# Designing a minibinder against a DUF4325 domain-containing protein from Eubacteriales

Target sequence: MMDNSIVLEFDKSIPNLAGYEYGVSIYEEQIKGKLDISKNFEIEFPDYIEMIASSFVQGLFSDIVNQIGLANTESRLTIKAATLDIAESIKRKL

Starting binder: SMTIKEKYKKFMKLLREKPLKNISKEEYEEIKSFVENSDFSEEDQRKKNDLKELLELIGLAYEEKAAQ

Here is the predicted structure of the unmutated complex.
Amino acid sequence: MMDNSIVLEFDKSIPNLAGYEYGVSIYEEQIKGKLDISKNFEIEFPDYIEMIASSFVQGLFSDIVNQIGLANTESRLTIKAATLDIAESIKRKL
Amino acid sequence: SMTIKEKYKKFMKLLREKPLKNISKEEYEEIKSFVENSDFSEEDQRKKNDLKELLELIGLAYEEKAAQ
């Protein structure tokens, strides 16, 4: 019934996600206020994204980490991506 | 002249425009010179680190292209 899940959207012509401020802007635009971070939550990256830099991940999750801490973010967050390897790589960049 | 913020935005935009292996050597050297020669404040350290990461990623893309 209710998904605590967001599918991120980007311009399909952009092959790379990088930059702390860009990460923050995506959070503010697509995530902020749309997830219940007191519970387990999911963020899905679309299949056309080829590379996701540490800077982008840091910006994307900065407000969540500030609110609930890194340990809670890691335990509550599920990443979905094109492959399990990509999803695991994103989570390691927290 | 352009501010730290304006130059940062210019260089990070390169990631949106083309594959990293297609960033020219001239663009790479421009970013590198900016990182090495600019006086980044403590507020701007995140921007400096982002650009250092970009340079590393471009370098790896060049190595991959050269191996083809």
């Amino acid at each position: 019934m209710m998904d605590n899940s967001i599918v991120l959207e980007f311009d399909k012509s952009i092959p790379n996600l990088a930059g702390y401020e860009y990460g923050v802007s995506i959070y503010e635009e697509q995530i902020k206020g749309k997830l219940d971070i007191s519970k387990n939550f999911e963020i899905e990256f679309p299949d056309y994204i080829e590379m996701i830099a540490s800077s982008f991940v840091q910006g994307l999750f900065s407000d969540i980490v500030n609110q609930i801490g890194l340990a809670n973010t890691e335990s509550r967050l599920t990443i979905k991506a094109a492959t399990l390897d990509i999803a695991e790589s994103i989570k390691r960049k927290l | 002249s352009m501010t730290i913020k304006e130059k940062y935005k210019k260089f990070m935009k390169l990631l949106r425009e083309k594959p990293l292996k297609n960033i020219s050597k001239e663009e790479y050297e421009e970013i590198k010179s900016f990182v090495e020669n600019s006086d980044f404040s403590e507020e701007d350290q995140r921007k400096k680190n982002d650009l250092k990461e970009l340079l590393e990623l471009i370098g790896l893309a060049y190595e991959e292209k050269a191996a083809q």

All structures and binding effects here are computed, with none measured in the lab.

## R16K and L57V

Binding with R16K and L57V is predicted to worsen. Both shorten a binder side chain, keeping the positive charge at 16 in helix 1 and the hydrophobic character at 57 in helix 3. Neither this design nor the starting binder docks convincingly, so contacts cannot explain the difference. The starting binder remains the running best.

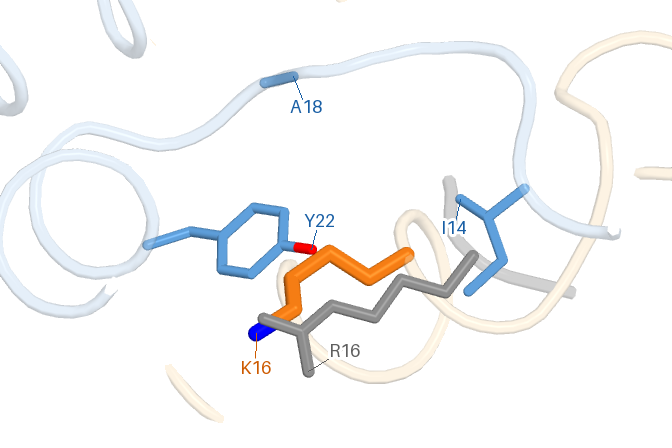
Binder replacement R16K near target I14, A18 and Y22, with the old side chain gray, the new one orange and target residues blue. Throughout, dashed lines are the polar contacts of just the one model drawn; only those that persist from model to model count as bonds in the text.

## K47Y and E53D

K47Y and E53D, both in the binder's helix 3, weaken predicted binding. One trades a positive charge for an aromatic ring, and the other shortens an acid by one carbon. There is still no reliable pose to interpret, and both are dropped.

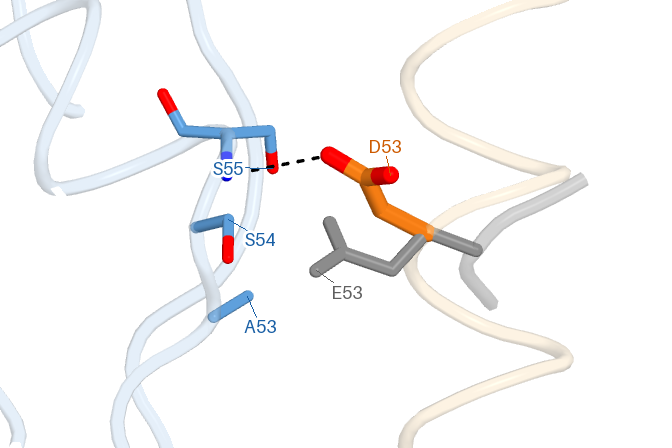
Binder replacement E53D near target A53, S54 and S55.

## M12S, L20F and R46V

If M12S, L20F and R46V are engineered into this binder, the target is expected to find it a looser partner. Helices 1 and 3 each lose a long side chain, while a loop gains a ring. The binder's placement stays uncertain, and the running best stands.

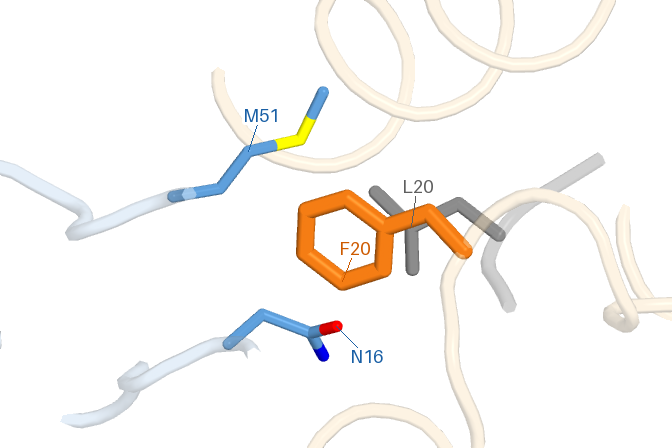
Binder replacement L20F beside target N16 and M51.

## K9E, L15R and L20I

The computed effect of K9E, L15R and L20I on binding is unfavorable. The binder's helix 1 has one charge reversed and another added in place of a leucine, and loop position 20 becomes beta-branched. No dependable complex emerges to show which matters, and none is kept.

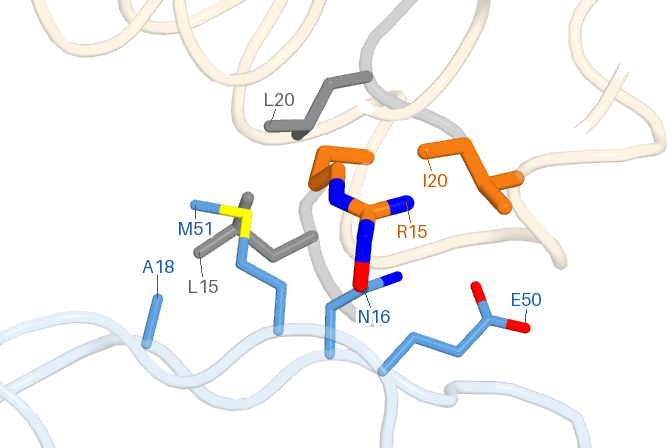
Binder replacements L15R and L20I with target N16, A18, E50 and M51.

## Y8A, R46A and D50S

Set Y8A, R46A and D50S against the running best, and the predicted advantage goes to the running best. The binder gives up a ring in helix 1 and two charges in helix 3 for small side chains. That leaves less to bind with, although without a settled pose this is only a guess at the cause.

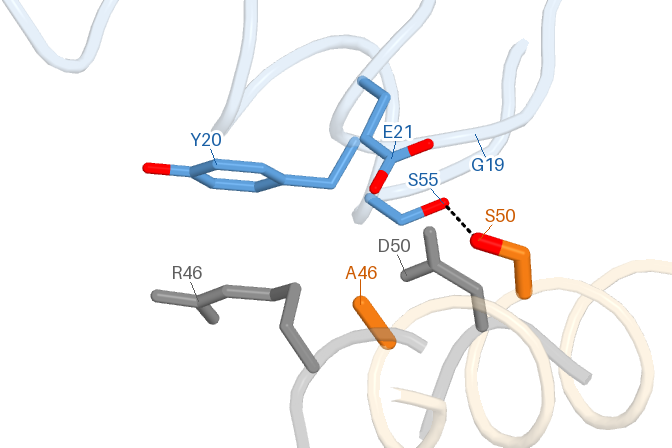
Binder replacements D50S and R46A near target G19, Y20, E21 and S55.

## L15W, R16D and S33D

In silico, L15W, R16D and S33D should lower affinity for the target. They add bulk and reverse a charge in the binder's helix 1, and put an acid in helix 2. Docking is again too uncertain to supply a reason, so the starting sequence stays.

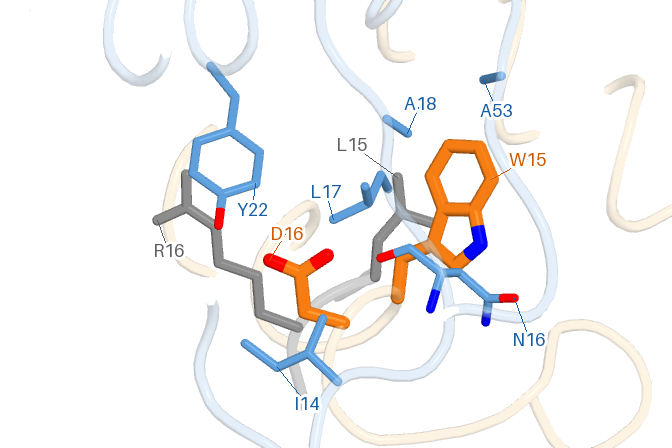
Binder replacements L15W and R16D among target I14, N16, L17, A18, Y22 and A53.

## K47R and L54V

Binding with K47R and L54V is predicted to improve greatly, and this design becomes the running best. The binder now has a credible pose. From its helix 3, R47 forms a salt bridge with E21 on a target helix, while V54 just grazes A18 in a target loop.

Arginine reaches farther than lysine, and its guanidinium group can engage both oxygens of a carboxylate, which plausibly suits target E21. The smaller valine might also let the helix sit closer. Since the two arrive together, neither gets sole credit.

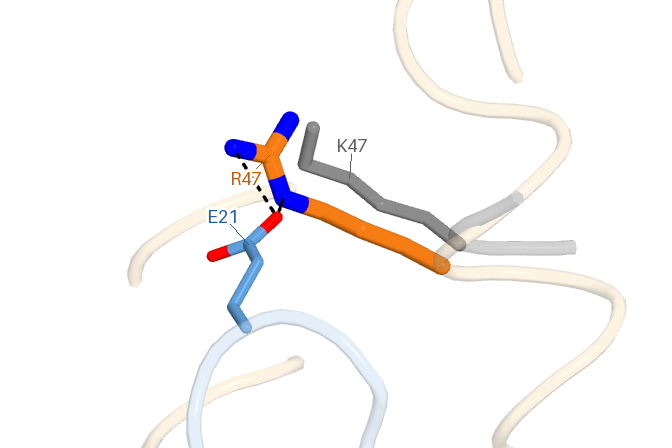
Binder replacement K47R with target E21.

## R16A and L20V

R16A in the binder's helix 1 and L20V in its loop sharply weaken predicted binding. Binder R16 lies against target I14 and Y22, whereas alanine only brushes target I14 and P15. Binder L20 rests on target N16 and M51, which valine scarcely reaches. Both shorter side chains give up packing, the likely cause of the loss, and both are discarded.

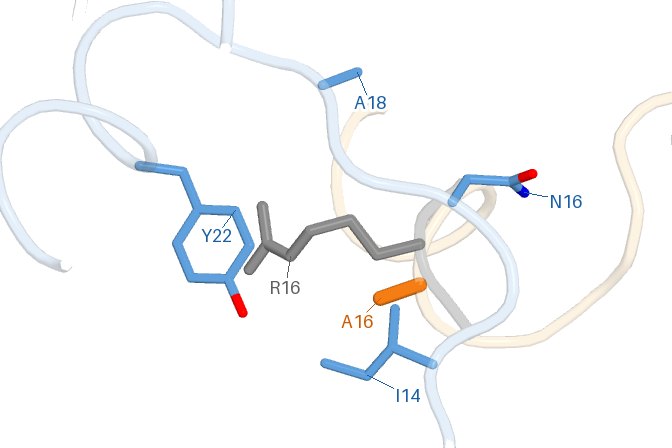
Binder replacement R16A with target I14, N16, A18 and Y22.

## R16Q and E53L

Build R16Q and E53L into the binder, and the target is expected to find it a much looser partner. The pose is no longer reliable. In the running best, binder E53 hydrogen-bonds to the backbone of target S54 and S55 and to the S55 side chain, none of which a leucine side chain can do. Glutamine also lacks the reach and charge of binder R16. Either loss could be responsible, and the running best is unchanged.

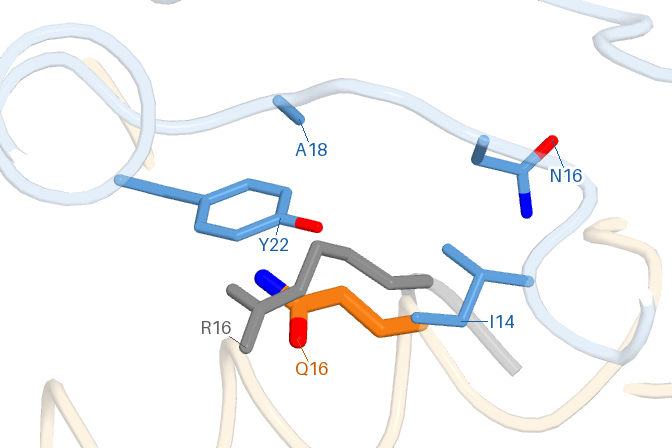
Binder replacement R16Q near target I14, N16, A18 and Y22.

## M12Y, K13D and R16V

The modelled effect of M12Y, K13D and R16V, all in the binder's helix 1, is strongly unfavorable. The design loses its defined placement and is dropped. Binder M12 sits against target A18, where a rigid ring may fit less easily than flexible methionine. Valine is probably too short to cover target I14 and Y22 as binder R16 does. Binder K13 has no lasting target contact to lose, though its charge reversal could still matter.

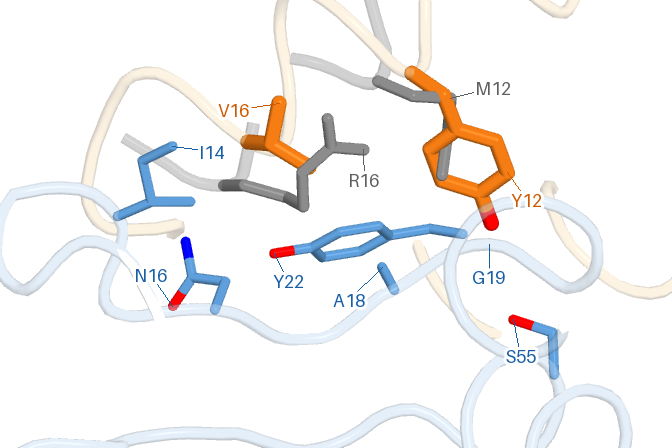
Binder replacements R16V and M12Y near target I14, N16, A18, G19, Y22 and S55.

## R47K, E53K and L57K

Comparing R47K, E53K and L57K with the running best gives the running best a large predicted advantage. No convincing pose survives these changes to three contacts of the binder's helix 3. Position 47 loses the arginine that pairs with target E21. Position 53 swaps a hydrogen-bond acceptor for a donor beside target S54 and S55, and position 57 puts a charge where leucine covers the hydrophobic target M51. Each is a plausible liability.

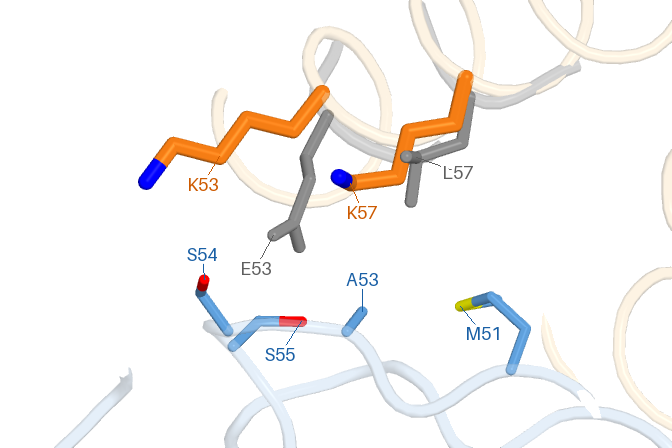
Binder replacements E53K and L57K, laid onto the earlier design's pose, with target M51, A53, S54 and S55.

## E17R, S33D and F40W

In silico, E17R, S33D and F40W should raise affinity, and all three join the running best. Their own contacts explain little. In the binder's helix 1, E17 lightly touches target P15, and R17 adds only a glancing contact with target S13. Binder positions 33, in helix 2, and 40, in a loop, make no consistent contact before or after.

The clearer change is next door, where binder R16 gains a backbone-to-backbone hydrogen bond with target N16 and a hydrogen bond to the backbone of target A18. The replacements may help indirectly by adjusting how helix 1 meets this loop.

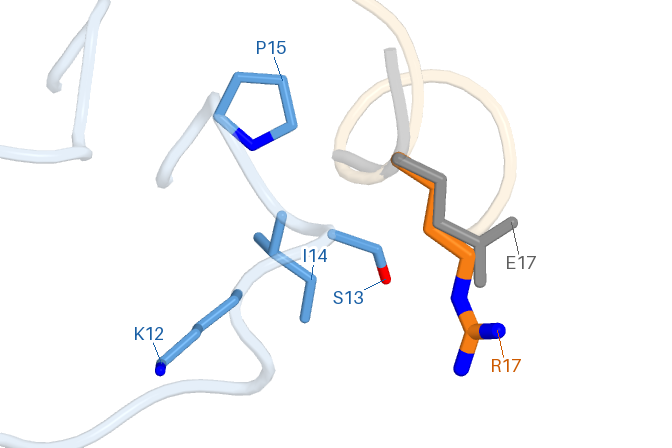
Binder replacement E17R beside target K12, S13, I14 and P15.

## R17Y and L20I

Binding with R17Y and L20I is predicted to hold about level, so the running best stays. Binder Y17 packs against target I14, where arginine only skims S13 and P15. Binder I20 keeps leucine's contacts with target N16 and M51, as suits a side chain of the same size.

Meanwhile, binder R16 picks up packing on target I14 but loses its hydrogen bonds to the backbone of target N16 and A18. Added nonpolar contact may be offsetting the lost bonds.

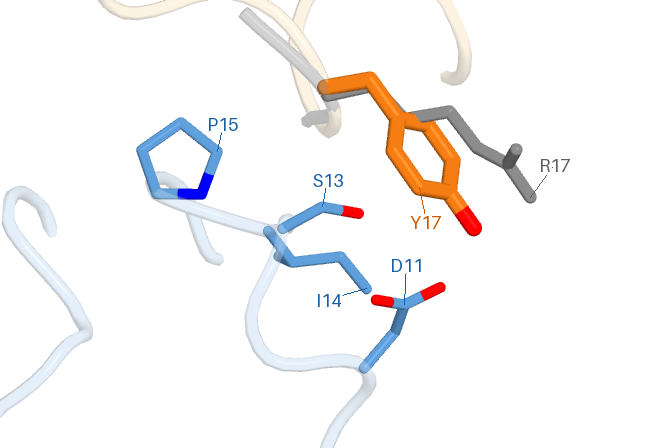
Binder replacement R17Y with target D11, S13, I14 and P15.

## R46Y, R47K and V54A

R46Y, R47K and V54A in the binder's helix 3 greatly weaken predicted binding and are not kept. The running best has R46 against target Y20, R47 paired with target E21 and V54 just reaching target A18, while this design cannot be placed with confidence. It is the second time a return to lysine at 47 accompanies a lost pose. That points toward a need for arginine, though other replacements come along both times.

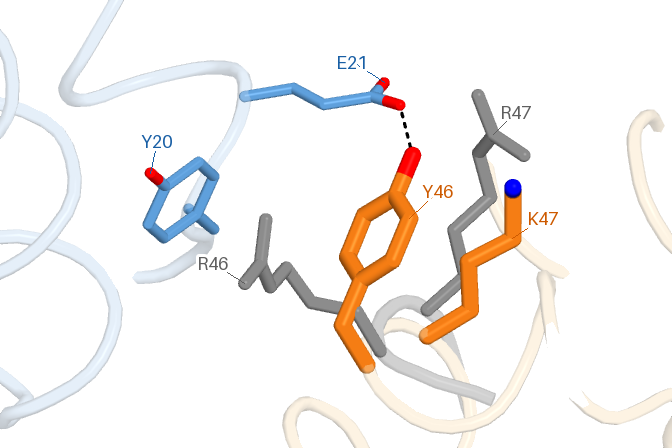
Binder replacements R46Y and R47K near target Y20 and E21.

## L15E and R16H

With L15E and R16H in the binder's helix 1, the target is expected to find it a far looser partner, and the running best stands. Binder E15 keeps leucine's backbone hydrogen bond to target N16. Binder H16 still packs on target Y22, adds target I14 and bonds to the backbone of target A18, but loses the backbone-to-backbone bond with target N16.

Such modest changes do not account for so large a drop. The cost may lie in charge, since the binder loses a positive group and gains an acid in place of a hydrophobic residue.

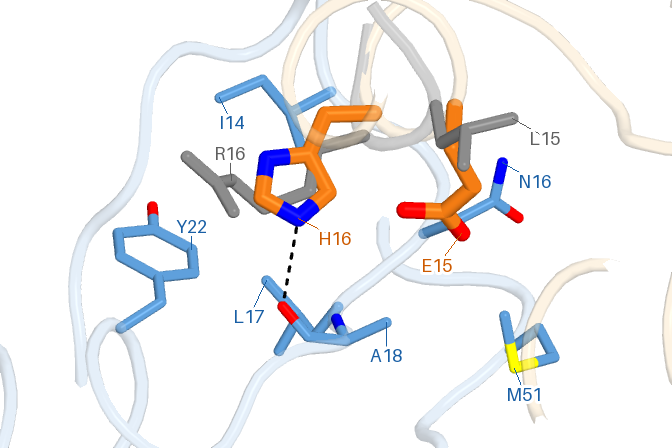
Binder replacements R16H and L15E with target I14, N16, L17, A18, Y22 and M51.

## P19A and D50I

The predicted effect of P19A and D50I is heavily unfavorable, and both are dropped. The binder no longer docks reliably. Its D50, in helix 3, nestles against target G19 and hydrogen-bonds to the backbone of target Y20, a bond that isoleucine's side chain cannot make. Binder P19 rests on target P15, and alanine there may also loosen the binder's loop.

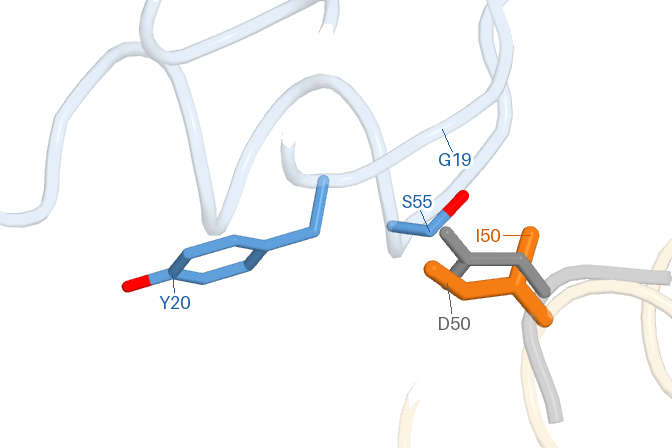
Binder replacement D50I near target G19, Y20 and S55.

## R46Q and I58V

Weigh R46Q and I58V against the running best, and the predicted advantage goes to the new design, which takes its place. Both lie in the binder's helix 3. Q46 packs on target Y20 just as arginine does, so that contact apparently needs no positive charge. Binder position 58 has no steady contact as either residue. Binder R16 gains packing on target I14, which suggests a small shift in fit, but the contacts do not show which replacement helps.

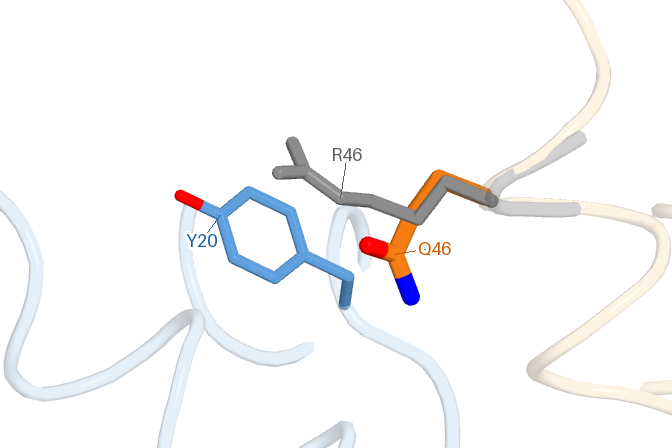
Binder replacement R46Q against target Y20.

## Y8F and L20Y

In silico, Y8F and L20Y should lower affinity substantially, so neither is adopted. In the binder's helix 1, Y8 packs on target E21, and without the hydroxyl that contact nearly disappears. The new tyrosine in the binder's loop still lies against target N16 and M51, but its bulk may displace its neighbors.

Binder R16 loses packing on target I14 and N16. Elsewhere, binder R17 gains a hydrogen bond to target S13, and binder P19 and L57 gain packing on target P15 and A53, respectively. Those additions evidently do not make up for the losses.

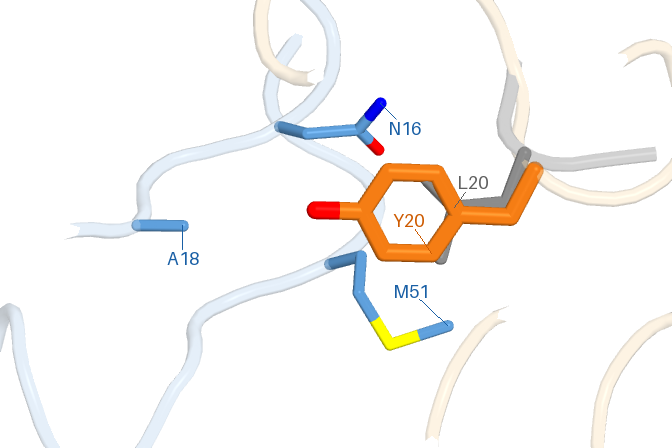
Binder replacement L20Y with target N16, A18 and M51.

## What this target wants from a binder

The best design overall carries E17R, S33D, F40W, R46Q, K47R, L54V and I58V. It has a confidently modelled interface and is predicted to bind far better than the starting binder.

Final binder: SMTIKEKYKKFMKLLRRKPLKNISKEEYEEIKDFVENSDWSEEDQQRKNDLKEVLELVGLAYEEKAAQ

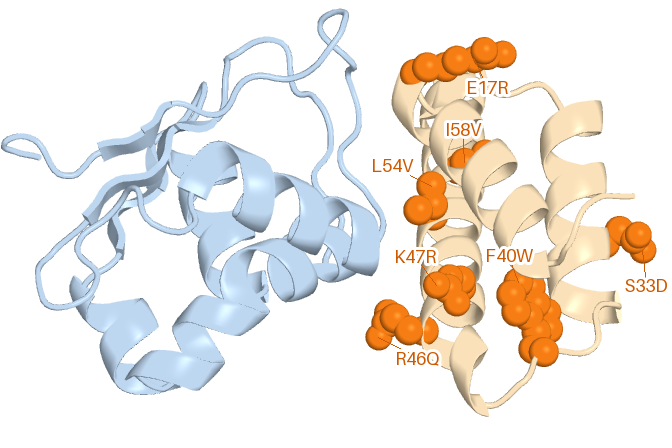
The final complex, with the target pale blue, the binder pale orange and side chains that differ from the start as orange spheres.

Every design combines replacements, so preferences at single positions are inferences. On the binder's helix 3, the predictions favor arginine at 47 to pair with target E21, and acids at 50 and 53 to hydrogen-bond with the backbone of target Y20 and with target S54 and S55, respectively. Leucine at 57 covers target M51, and glutamine at 46 is enough to pack on target Y20. The valine at 54 that accompanies R47 is worth keeping.

On the binder's helix 1 and the following loop, they favor arginine at 16, which lies against target I14, N16 and Y22 and bonds to the target loop's backbone. Every design that replaces it fares worse. The backbones of binder L15 and K18 also hydrogen-bond to target N16, while binder Y8 packs on target E21 and binder M12 on target A18. Binder position 20 suits a leucine-sized hydrophobic side chain against target N16 and M51.

The predictions argue against lysine at binder position 47, removing the acids at 50 or 53, adding charge at 15 or 57, and putting either valine or an aromatic ring at 20.